Antibody Fv design against a peptidase A2 domain-containing protein

This site asks a binder to satisfy exposed strand backbone and closely spaced charges of both signs, with only modest nonpolar patches between them. The target is a peptidase A2 domain-containing protein from the Terrabacteria group, and the binder is an antibody Fv. All structures and effects on binding described here come from a prediction model, and none from a laboratory measurement.

Target sequence: MGVFNWPIRLESMDGQQSLEIEALVDTGASYTVVPTRLLSDLGVSPMDKIGLVLADGRPVEYNIGEARATIDGRSIPTLVVFGDDNARALLGAYTLEGLRLAVDPTHGRLIPAPHAWA

Starting design: VH: QVQLVQSGAEVKKPGASVKVSCKAFGYTFKYALLHWVRQAPGQGLEWVGWISPSSGSTRYAQKFQGRVTMTRDTSISTAYMELSRLRSDDTAVYYCARLGYHSLYDSDGYWGQGTMVTVSS VL: DIQMTQSPSSVSASVGDRVTIACQASQSIDNYLNWYQQRPGKAPQLLIYKASNLESGVPSRFSGSGSGTDFTLTINSLQPEDFATYYCQQDLYFRYTFGGGTKLEIK

Predicted starting complex, target first:
């Protein structure tokens, strides 16, 4: 379960298509998950499969692709999981760390992260 | 194929409220942010805010905080903008818009046709 | 908030002329700058996205350049349909701002 919703822009990697959506910031999600229909609208193709473990411990396999995510002045290529069409878009740790963003759970917002370690 | 169709022109007195509708066609309304932008006669474009149709979350320009309310009804793919305590300088064309770009489509359908709101005493 | 300053506010030109319009952001927006054309009585239309990419259907006489804080729209060999108002807009921060516009009028 996420903490709060936040706006993101997703772009195709060729930069020719974009979509602005709201994603749920979910500190328990390793990867950003986007409904498959939205990724199809962006022209994102599956590039591989990834095994994930659900909150109840069950393993599942999902398609993954690549998109550019932009959040509040920060932008990075990131992995996106092809989620169920009725699921919420989730903003995961892989994308947040790449953007150097951290969660402020007290105020329900994203803030700049401390400097990364090597 | 993306098309945004807005409600008709409104004439209001100062102190009243106005509610403009924007019906979406040709895309999945629930997921895309929808913006409102206004333009006073002879003036430039001014961002009012956006709404997320999926959650109803909003972000407003500071100038409009406390006077604007954006809502939506996902069952009919329609967004609404209500502006209260109207003043004469709220006279403008109000547009709904889905901001973005697409290499295969013209941008004509990404903005509504506009709704003229006239506030006169 | 990011302020977008456009110049000039208006320009008179003739068919066949070359026109350059400037836009300056109050802080860096990388290349996240769009240009819109608005013909009288019509909604704005996207011309250029991410500073320099032409939207589908936009003639090649339009070009955009710049990054960071300083951006330019250039129209080569003006046509009658180019007499309109042009706006820049930043879209890096989800609190959007437009420039004040540049009205391009026939001389």
């Amino acid at each position: 379960m996420g903490v709060f919703n936040w706006p993101i822009r997703l772009e195709s990697m060729d930069g020719q298509q974009s979509l602005e959506i709201e994603a749920l910031v979910d500190t328990g999600a390793s990867y950003t998950v986007v409904p498959t229909r939205l990724l199809s609208d962006l022209g994102v193709s599956p590039m591989d499969k990834i095994g994930l473990v659900l909150a109840d411990g069950r393993p599942v396999e999902y398609n993954i692709g690549e998109a550019r995510a932009t959040i509040d002045g920060r932008s990075i290529p990131t992995l996106v999981v092809f989620g169920d069409d009725n699921a919420r878009a989730l903003l995961g740790a892989y994308t947040l760390e790449g953007l150097r963003l951290a969660v402020d759970p007290t105020h329900g917002r994203l803030i700049p992260a401390p400097h990364a370690w090597a | 194929q993306v098309q945004l169709v807005q409600s008709g022109a409104e004439v209001k007195k100062p102190g009243a409220s106005v509610k403009v509708s924007c019906k979406a066609f040709g895309y999945t309304f629930k997921y895309a942010l929808l913006h409102w932008v206004r333009q006073a006669p002879g003036q430039g474009l001014e961002w009012v805010g956006w709404i997320s149709p999926s959650s109803g979350s909003t972000r407003y320009a500071q100038k409009f905080q406390g006077r604007v309310t954006m809502t939506r009804d996902t069952s009919i793919s329609t967004a609404y903008m209500e502006l209260s305590r109207l003043r004469s300088d709220d006279t403008a064309v109000y547009y709904c818009a889905r901001l973005g770009y697409h290499s295969l489509y013209d941008s004509d359908g990404y903005w509504g046709q506009g709704t003229m709101v006239t506030v006169s005493s | 908030d990011i302020q977008m300053t456009q110049s000039p506010s208006s320009v008179s030109a003739s068919v066949g002329d070359r026109v350059t319009i400037a836009c300056q952001a109050s802080q860096s927006i990388d290349n996240y700058l769009n240009w819109y054309q608005q013909r009288p009585g019509k909604a704005p239309q996207l011309l250029i996205y991410k500073a320099s990419n032409l939207e589908s259907g936009v003639p090649s006489r339009f070009s955009g350049s710049g990054s960071g804080t300083d951006f330019t729209l250039t129209i080569n060999s003006l046509q009658p349909e180019d007499f309109a108002t042009y706006y820049c807009q930043q879209d890096l921060y989800f609190r959007y701002t437009f420039g004040g516009g540049t009205k391009l009028e026939i001389k």

Binder residues carry H: for the heavy chain or L: for the light chain, and target residues have no prefix. Numbering runs sequentially along each chain and follows no antibody scheme.

In the starting model, the target's Glu20 hydrogen-bonds with H:His35 and L:Tyr96, while Glu22 meets a cluster of CDR-H2 serines. Arg9 pairs with L:Asp91 and Glu11 with L:Lys50. H:Trp50 and L:Phe94 cover Pro7, and CDR-H3 runs along Gln16 to Ser18. This design is the initial running best, and each step mutates the running best of that moment.

Step 1. With H:G100L and L:Y93V, the design is predicted to bind far more weakly, and both mutations are dropped. H:Gly100 only grazes Ser18, while L:Tyr93 rests against the loop at Asp72 and Gly73. The variant has no reliable placement on the target. Leucine may crowd the strand, or valine may cover too little of the loop, but the two effects cannot be separated.

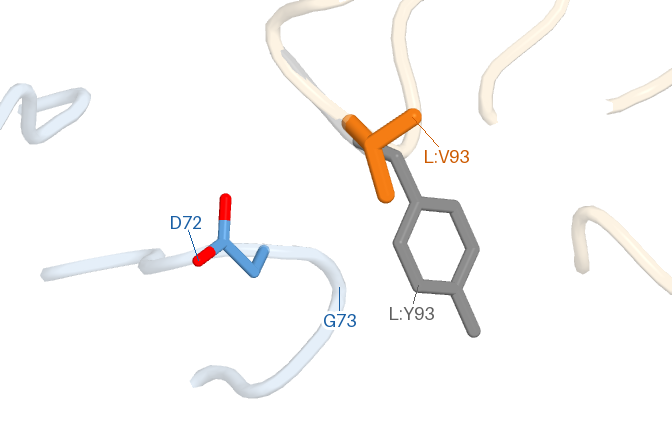
L:Y93V beside Asp72 and Gly73, with the old side chain in gray, the new one in orange and target residues in blue. Dashes in these pictures mark polar contacts in a single prediction; the text counts only contacts that most of the models share.

Step 2. H:S103D and L:Y96N make the modelled interface deteriorate sharply, so the starting design stays. H:Ser103 holds Gln16 through both backbone and side chain, and L:Tyr96 hydrogen-bonds to Glu20. The model cannot place the variant with confidence. Asparagine is probably too short to stand in for the tyrosine, and aspartate adds negative charge near an already acidic surface.

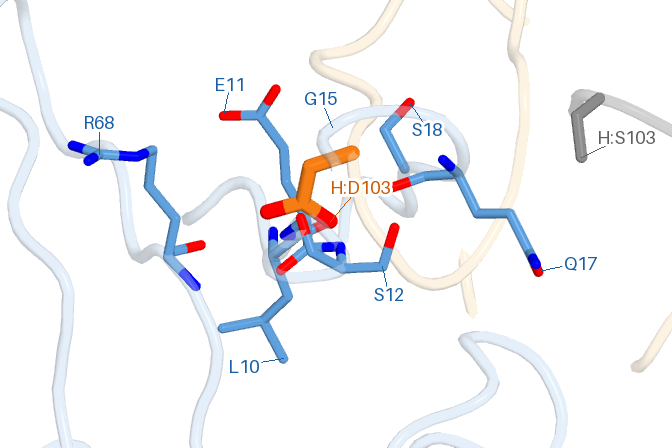
H:S103D overlaid on the earlier pose, with target residues including Glu11, Gly15, Gln17 and Ser18.

Step 3. H:L99K leaves predicted binding about the same and is not kept. The leucine makes only marginal contact with Glu20, whereas lysine lies against it and forms a salt bridge. The new charge also sits close to Arg9, however, and L:Tyr96 loses its hydrogen bond to Glu20. These costs plausibly cancel the gain: where opposite target charges are neighbours, approaching one means approaching both.

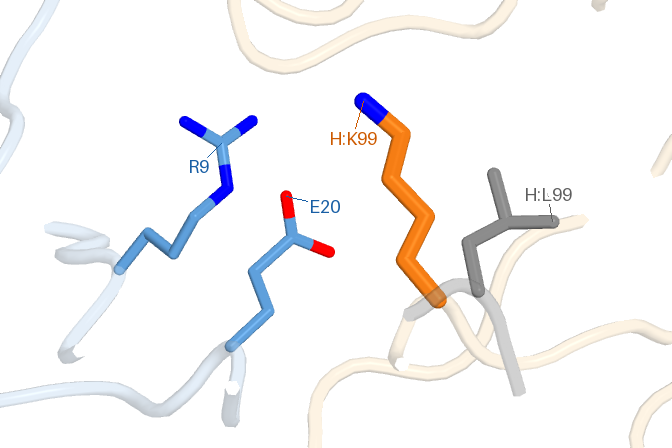
H:L99K with the target's Arg9 and Glu20.

Step 4. The pair H:L33Y and H:H35Y is much less likely to bind, by the model, and is discarded. H:Leu33 contacts Glu20 and Ile21 and pairs with the Glu20 backbone, while H:His35 also hydrogen-bonds to Glu20. No dependable pose emerges for the variant. Two tyrosines may be more bulk than this part of CDR-H1 can fit against the strand.

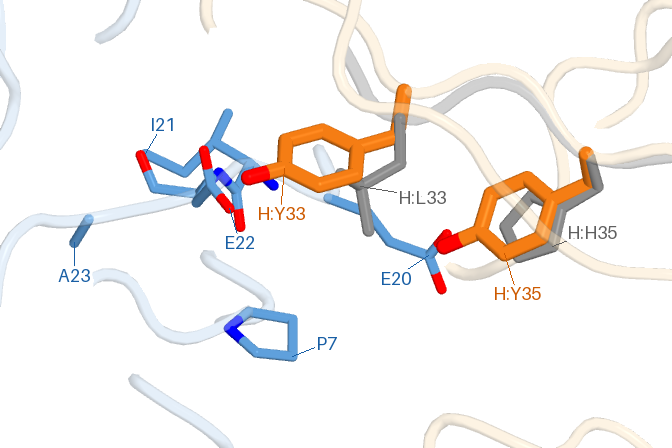
H:L33Y and H:H35Y superimposed on the earlier pose, near Pro7 and Glu20 to Ala23.

Step 5. L:D91S alone is predicted to weaken binding greatly, and the aspartate stays. In the running best, this CDR-L3 residue engages Arg9 through a salt bridge and a hydrogen bond from its backbone. With serine, the model no longer settles on a binding mode. The loss belongs to this one mutation, and a reasonable inference is that a short neutral side chain is a poor partner for the arginine.

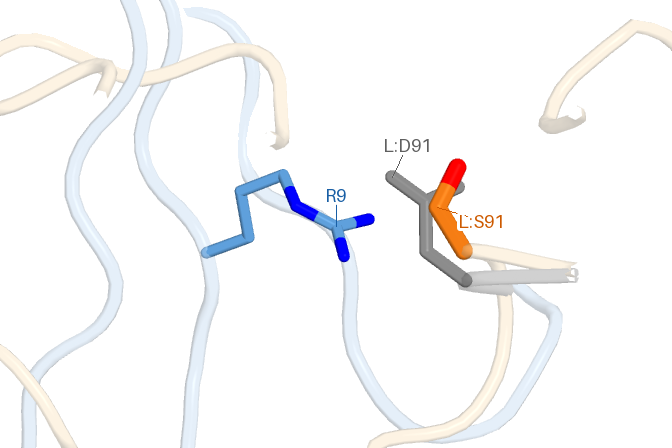
L:D91S laid onto the earlier pose, beside Arg9.

Step 6. The modelled interface deteriorates severely with H:S54I and L:Y32M, and neither is carried forward. H:Ser54 lies at the fringe of Glu22, and L:Tyr32 hydrogen-bonds to Ser75. The variant's position is too uncertain for new contacts to be read. Both mutations replace a hydroxyl-bearing side chain with a nonpolar one, which may suit these polar neighbours poorly.

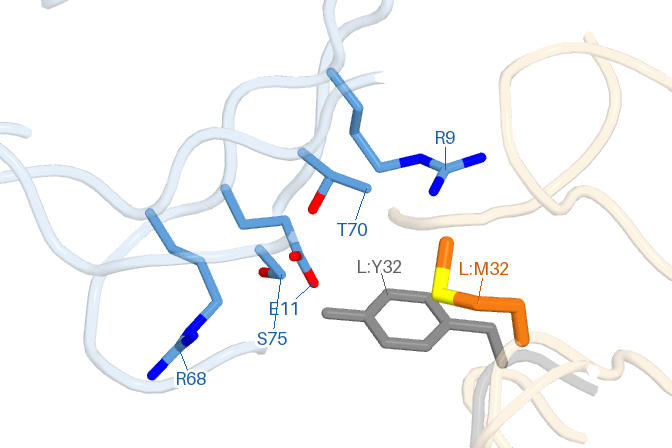
L:Y32M overlaid on the earlier pose, with Arg9, Glu11, Arg68, Thr70 and Ser75.

Step 7. With H:H102R, the design is predicted to bind more tightly and becomes the running best. Histidine contacts Gln17 and hydrogen-bonds to it. Arginine still lies along Gln17, but bonds to the backbone of Gln16, and its own backbone pairs with that of Ser18. Elsewhere, the H:Gly100 backbone bonds to Ser18, and L:Phe94 gains contact with Thr70 and a backbone hydrogen bond to Asp72. The longer, flexible donor may help CDR-H3 settle along the strand. The salt bridge from L:Asp91 to Arg9 disappears, so that bridge alone may not explain step 5.

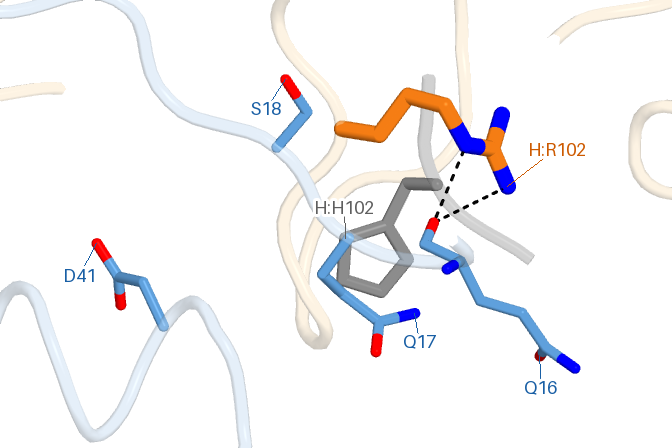
H:H102R with Gln16, Gln17, Ser18 and Asp41.

Step 8. H:Y31L with H:R102D makes binding far less likely, by the model, and both are rejected. H:Tyr31 lies against the helix at Arg37 and Leu38, with hydrogen bonds to Arg37 and the Asp85 backbone. Leucine cannot make those bonds, and aspartate cannot replace H:Arg102 as a donor to the Gln16 backbone. Either loss could explain why the variant lacks a trustworthy pose.

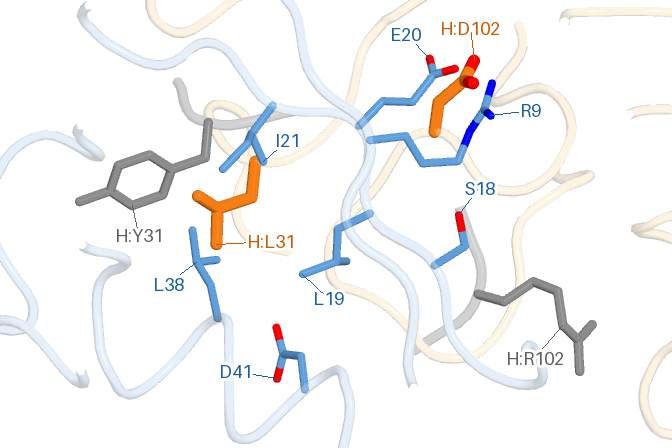
H:Y31L and H:R102D placed on the earlier pose, with Arg9, Ser18 to Ile21, Leu38 and Asp41.

Step 9. Combining H:H35F and H:S54Y gives much weaker predicted binding, and the running best is unchanged. At this point H:His35 hydrogen-bonds to Glu20 and H:Ser54 to Glu22. The variant is not placed reliably. Phenylalanine has no side-chain donor and tyrosine carries its hydroxyl much farther out than serine, so each glutamate may lose a partner.

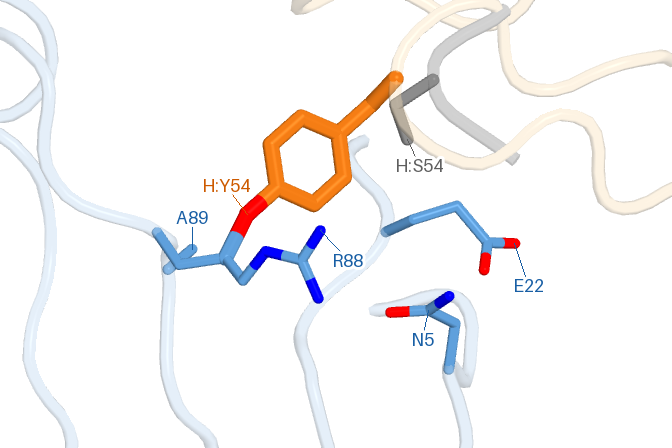
H:S54Y with Asn5, Glu22, Arg88 and Ala89.

Step 10. After H:L33M and H:G100Q, the modelled interface deteriorates greatly, and the pair is set aside. Both original residues bond through their backbones, H:Leu33 to Glu20 and H:Gly100 to Ser18. Longer side chains could disturb that close approach, although the model offers no firm pose to confirm this or to show which mutation matters.

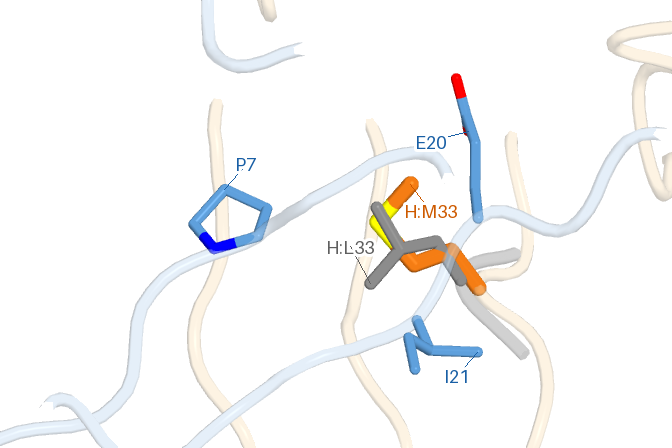
H:L33M superimposed on the earlier pose, near Pro7, Glu20 and Ile21.

Step 11. The variant carrying H:R102S and L:F94N is predicted to bind far more weakly and is dropped. L:Phe94 spreads over Pro7, Ile8, Arg9, Thr70 and Asp72, while H:Arg102 lies along Gln16 to Ser18. Once both are replaced, the binding mode is uncertain. Smaller side chains presumably give up coverage in two separate regions, but neither mutation can be blamed individually.

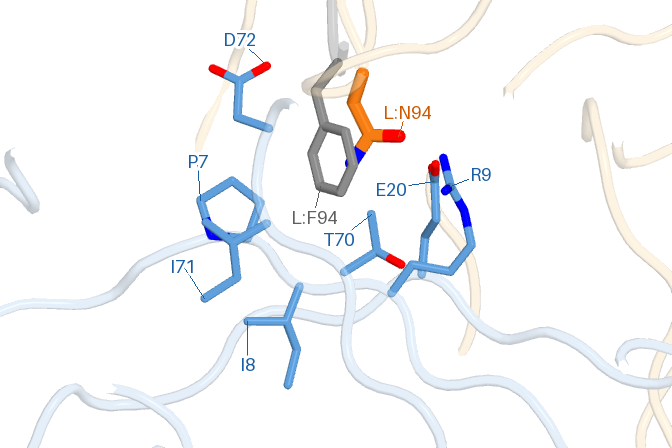
L:F94N laid onto the earlier pose, with Pro7 to Arg9, Glu20 and Thr70 to Asp72.

Step 12. With H:S103T and H:L104R, the modelled interface improves, and both join H:H102R in the running best. H:Ser103 only brushes Gln17 and Asp41, whereas threonine rests against Asp41. H:Arg104 keeps the leucine's contacts with Gln17 and Gly43 and its backbone pairing with Asp41, and adds hydrogen bonds to the side chain and backbone of Ser40. Exposed oxygens at a helix end are plausible partners for arginine, though the credit belongs to the pair.

The contacts also change farther away. L:Asp91 regains its salt bridge with Arg9, and H:Arg59 meets Pro7. Backbone pairing with Glu20 passes from H:Leu33 to H:Gly100, which releases Ser18, and H:His35 loses its bond to Glu20.

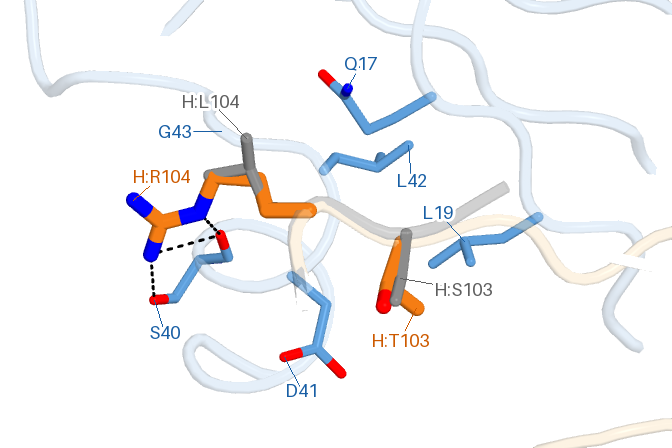
H:S103T and H:L104R with Gln17, Leu19 and Ser40 to Gly43.

Step 13. H:G100N and H:Y105R leave the design about as likely to bind, by the model, and are not adopted. Asparagine retains the glycine's backbone pairing with Glu20 and adds hydrogen bonds to Arg9 and Ser18. Arginine turns a glancing contact with Asp41 into a salt bridge. Hydrogen bonds return at H:His35 and L:Tyr32, but those from H:Thr28 to Arg37 and H:Tyr31 to Asp85 disappear, as does the contact of H:Arg102 with Gln17. The gains appear to be offset by these losses.

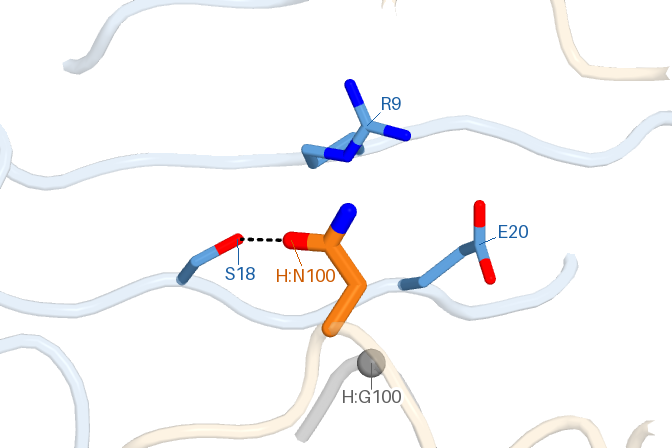
H:G100N with Arg9, Ser18 and Glu20.

Step 14. Together, H:R104G and L:D91Q are predicted to weaken binding greatly, so the running best stands. Glycine keeps none of the arginine's steady contacts around Ser40 to Gly43. Glutamine still touches Arg9 and hydrogen-bonds to Glu20, but cannot form the aspartate's salt bridge. The binder shifts, and H:Thr28, H:Arg59 and H:Gly100 lose contacts with Arg37, Pro7 and Glu20, respectively. Loosening the helix contact, the charge pair or both probably allows that movement.

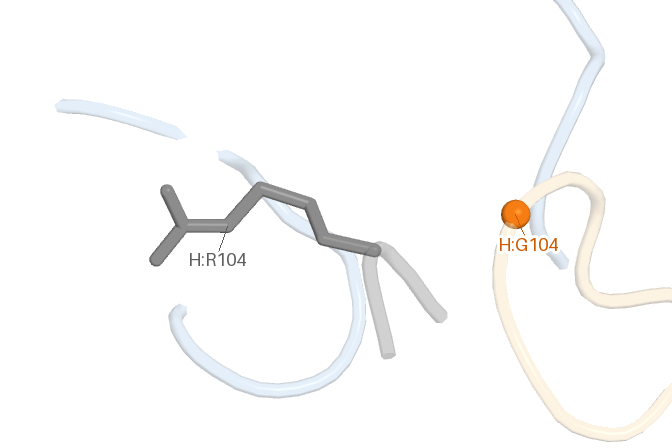
H:R104G with the old binder laid onto the new pose and no target residue near enough to draw.

Step 15. Predicted binding holds roughly level with H:G100N and L:F94S, and neither is retained. Asparagine again preserves the Glu20 backbone pairing, bonds to Ser18 and contacts Arg9 and Glu20. Serine gives up the ring's coverage of Pro7 to Arg9 and Glu20 for hydrogen bonds to Asp72. Nearby, L:Leu92 gains backbone pairing with Gly73, and L:Tyr32 bonds to Ser75. Polar contacts can apparently compensate for the aromatic ring, at least alongside H:Asn100.

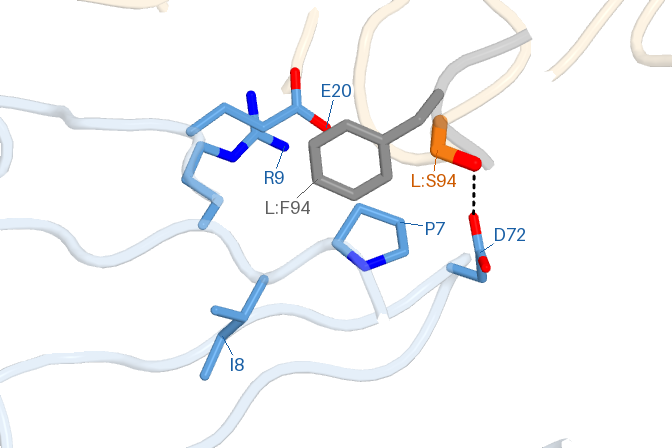
L:F94S with Pro7, Ile8, Arg9, Glu20 and Asp72.

Step 16. H:L33Y and H:S52K cause the modelled interface to deteriorate sharply and are discarded. Tyrosine keeps the leucine's contact with Glu20 and also reaches Ile21, bonding to its backbone. Lysine still touches Glu22, but loses the serine's hydrogen bond and forms no salt bridge in return. H:Thr28 and H:Tyr31 lose their bonds to Arg37 and Asp85, and H:Arg59 leaves Pro7. The added bulk may unsettle CDR-H1 and CDR-H2, and an opposite charge evidently does not guarantee an ion pair.

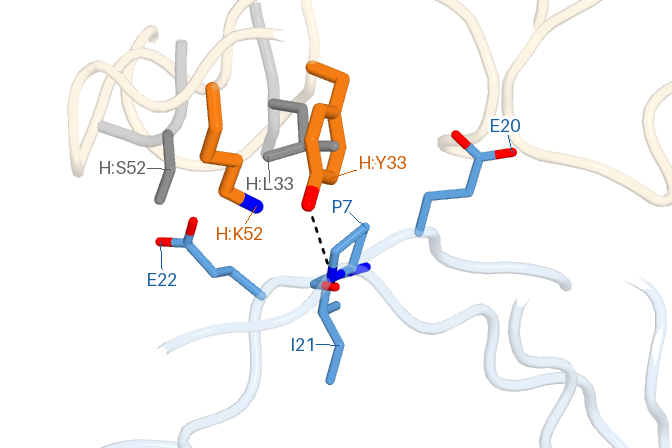
H:L33Y and H:S52K with Pro7, Glu20, Ile21 and Glu22.

Step 17. H:G109D makes the design much less likely to bind, by the model, and the glycine stays. Neither residue has a steady target contact, so the contacts do not explain the result. The position lies at the base of CDR-H3, where an effect on loop shape is possible but unproven.

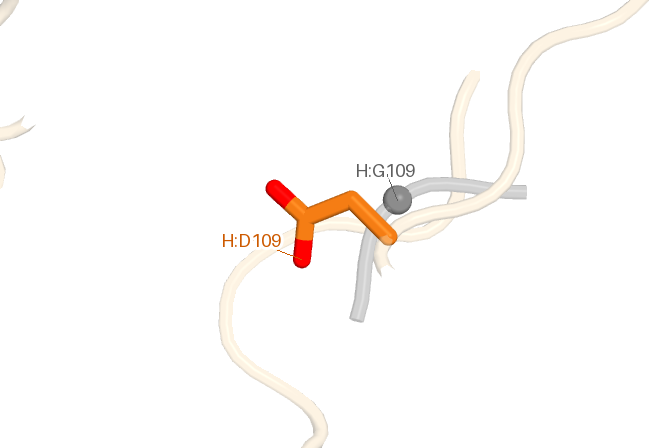
H:G109D, with no target residue close enough to draw.

The overall best is the design from step 12, which carries H:H102R, H:S103T and H:L104R. It is predicted to bind far more tightly than the start, and the model is confident in its interface.

Final design: VH: QVQLVQSGAEVKKPGASVKVSCKAFGYTFKYALLHWVRQAPGQGLEWVGWISPSSGSTRYAQKFQGRVTMTRDTSISTAYMELSRLRSDDTAVYYCARLGYRTRYDSDGYWGQGTMVTVSS VL: DIQMTQSPSSVSASVGDRVTIACQASQSIDNYLNWYQQRPGKAPQLLIYKASNLESGVPSRFSGSGSGTDFTLTINSLQPEDFATYYCQQDLYFRYTFGGGTKLEIK

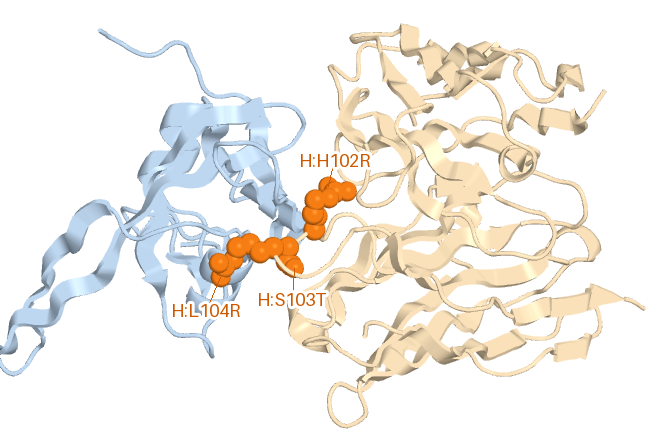
The whole final complex, with the target in pale blue, the binder in pale orange and side chains that differ from the start as orange spheres.

The predictions favor a CDR-H3 that pairs its backbone with the target strand at Ser18 and Glu20 and reaches the helix end at Ser40 and Asp41. Arginine at H:102 is the only mutation shown to help on its own, while threonine at H:103 and arginine at H:104 help as a pair. Glycine suits H:100 and asparagine appears to be tolerated, whereas leucine and glutamine occur only in unfavorable pairs.

Around that loop, the model favors aspartate at L:91 facing Arg9 and glycine at H:109, each supported by a single mutation. Evidence from contacts and paired mutations is less direct. It points to small hydroxyl donors at H:52, H:54, H:55 and H:57 around Glu22, tyrosine at L:96 for Glu20, tyrosine at H:31 by Leu38 and Asp85, and keeping H:Leu33 and H:His35. Phenylalanine at L:94 covers the Pro7 patch, though serine can serve in one combination.

The changes to avoid, on these predictions, are added bulk where CDR-H1 and CDR-H2 meet Glu20 to Glu22, the loss of donors facing those glutamates, and new aspartates in CDR-H3, which appear only in variants predicted to bind far more weakly. An extra salt bridge is not enough in itself, so each new contact should be weighed against those it displaces.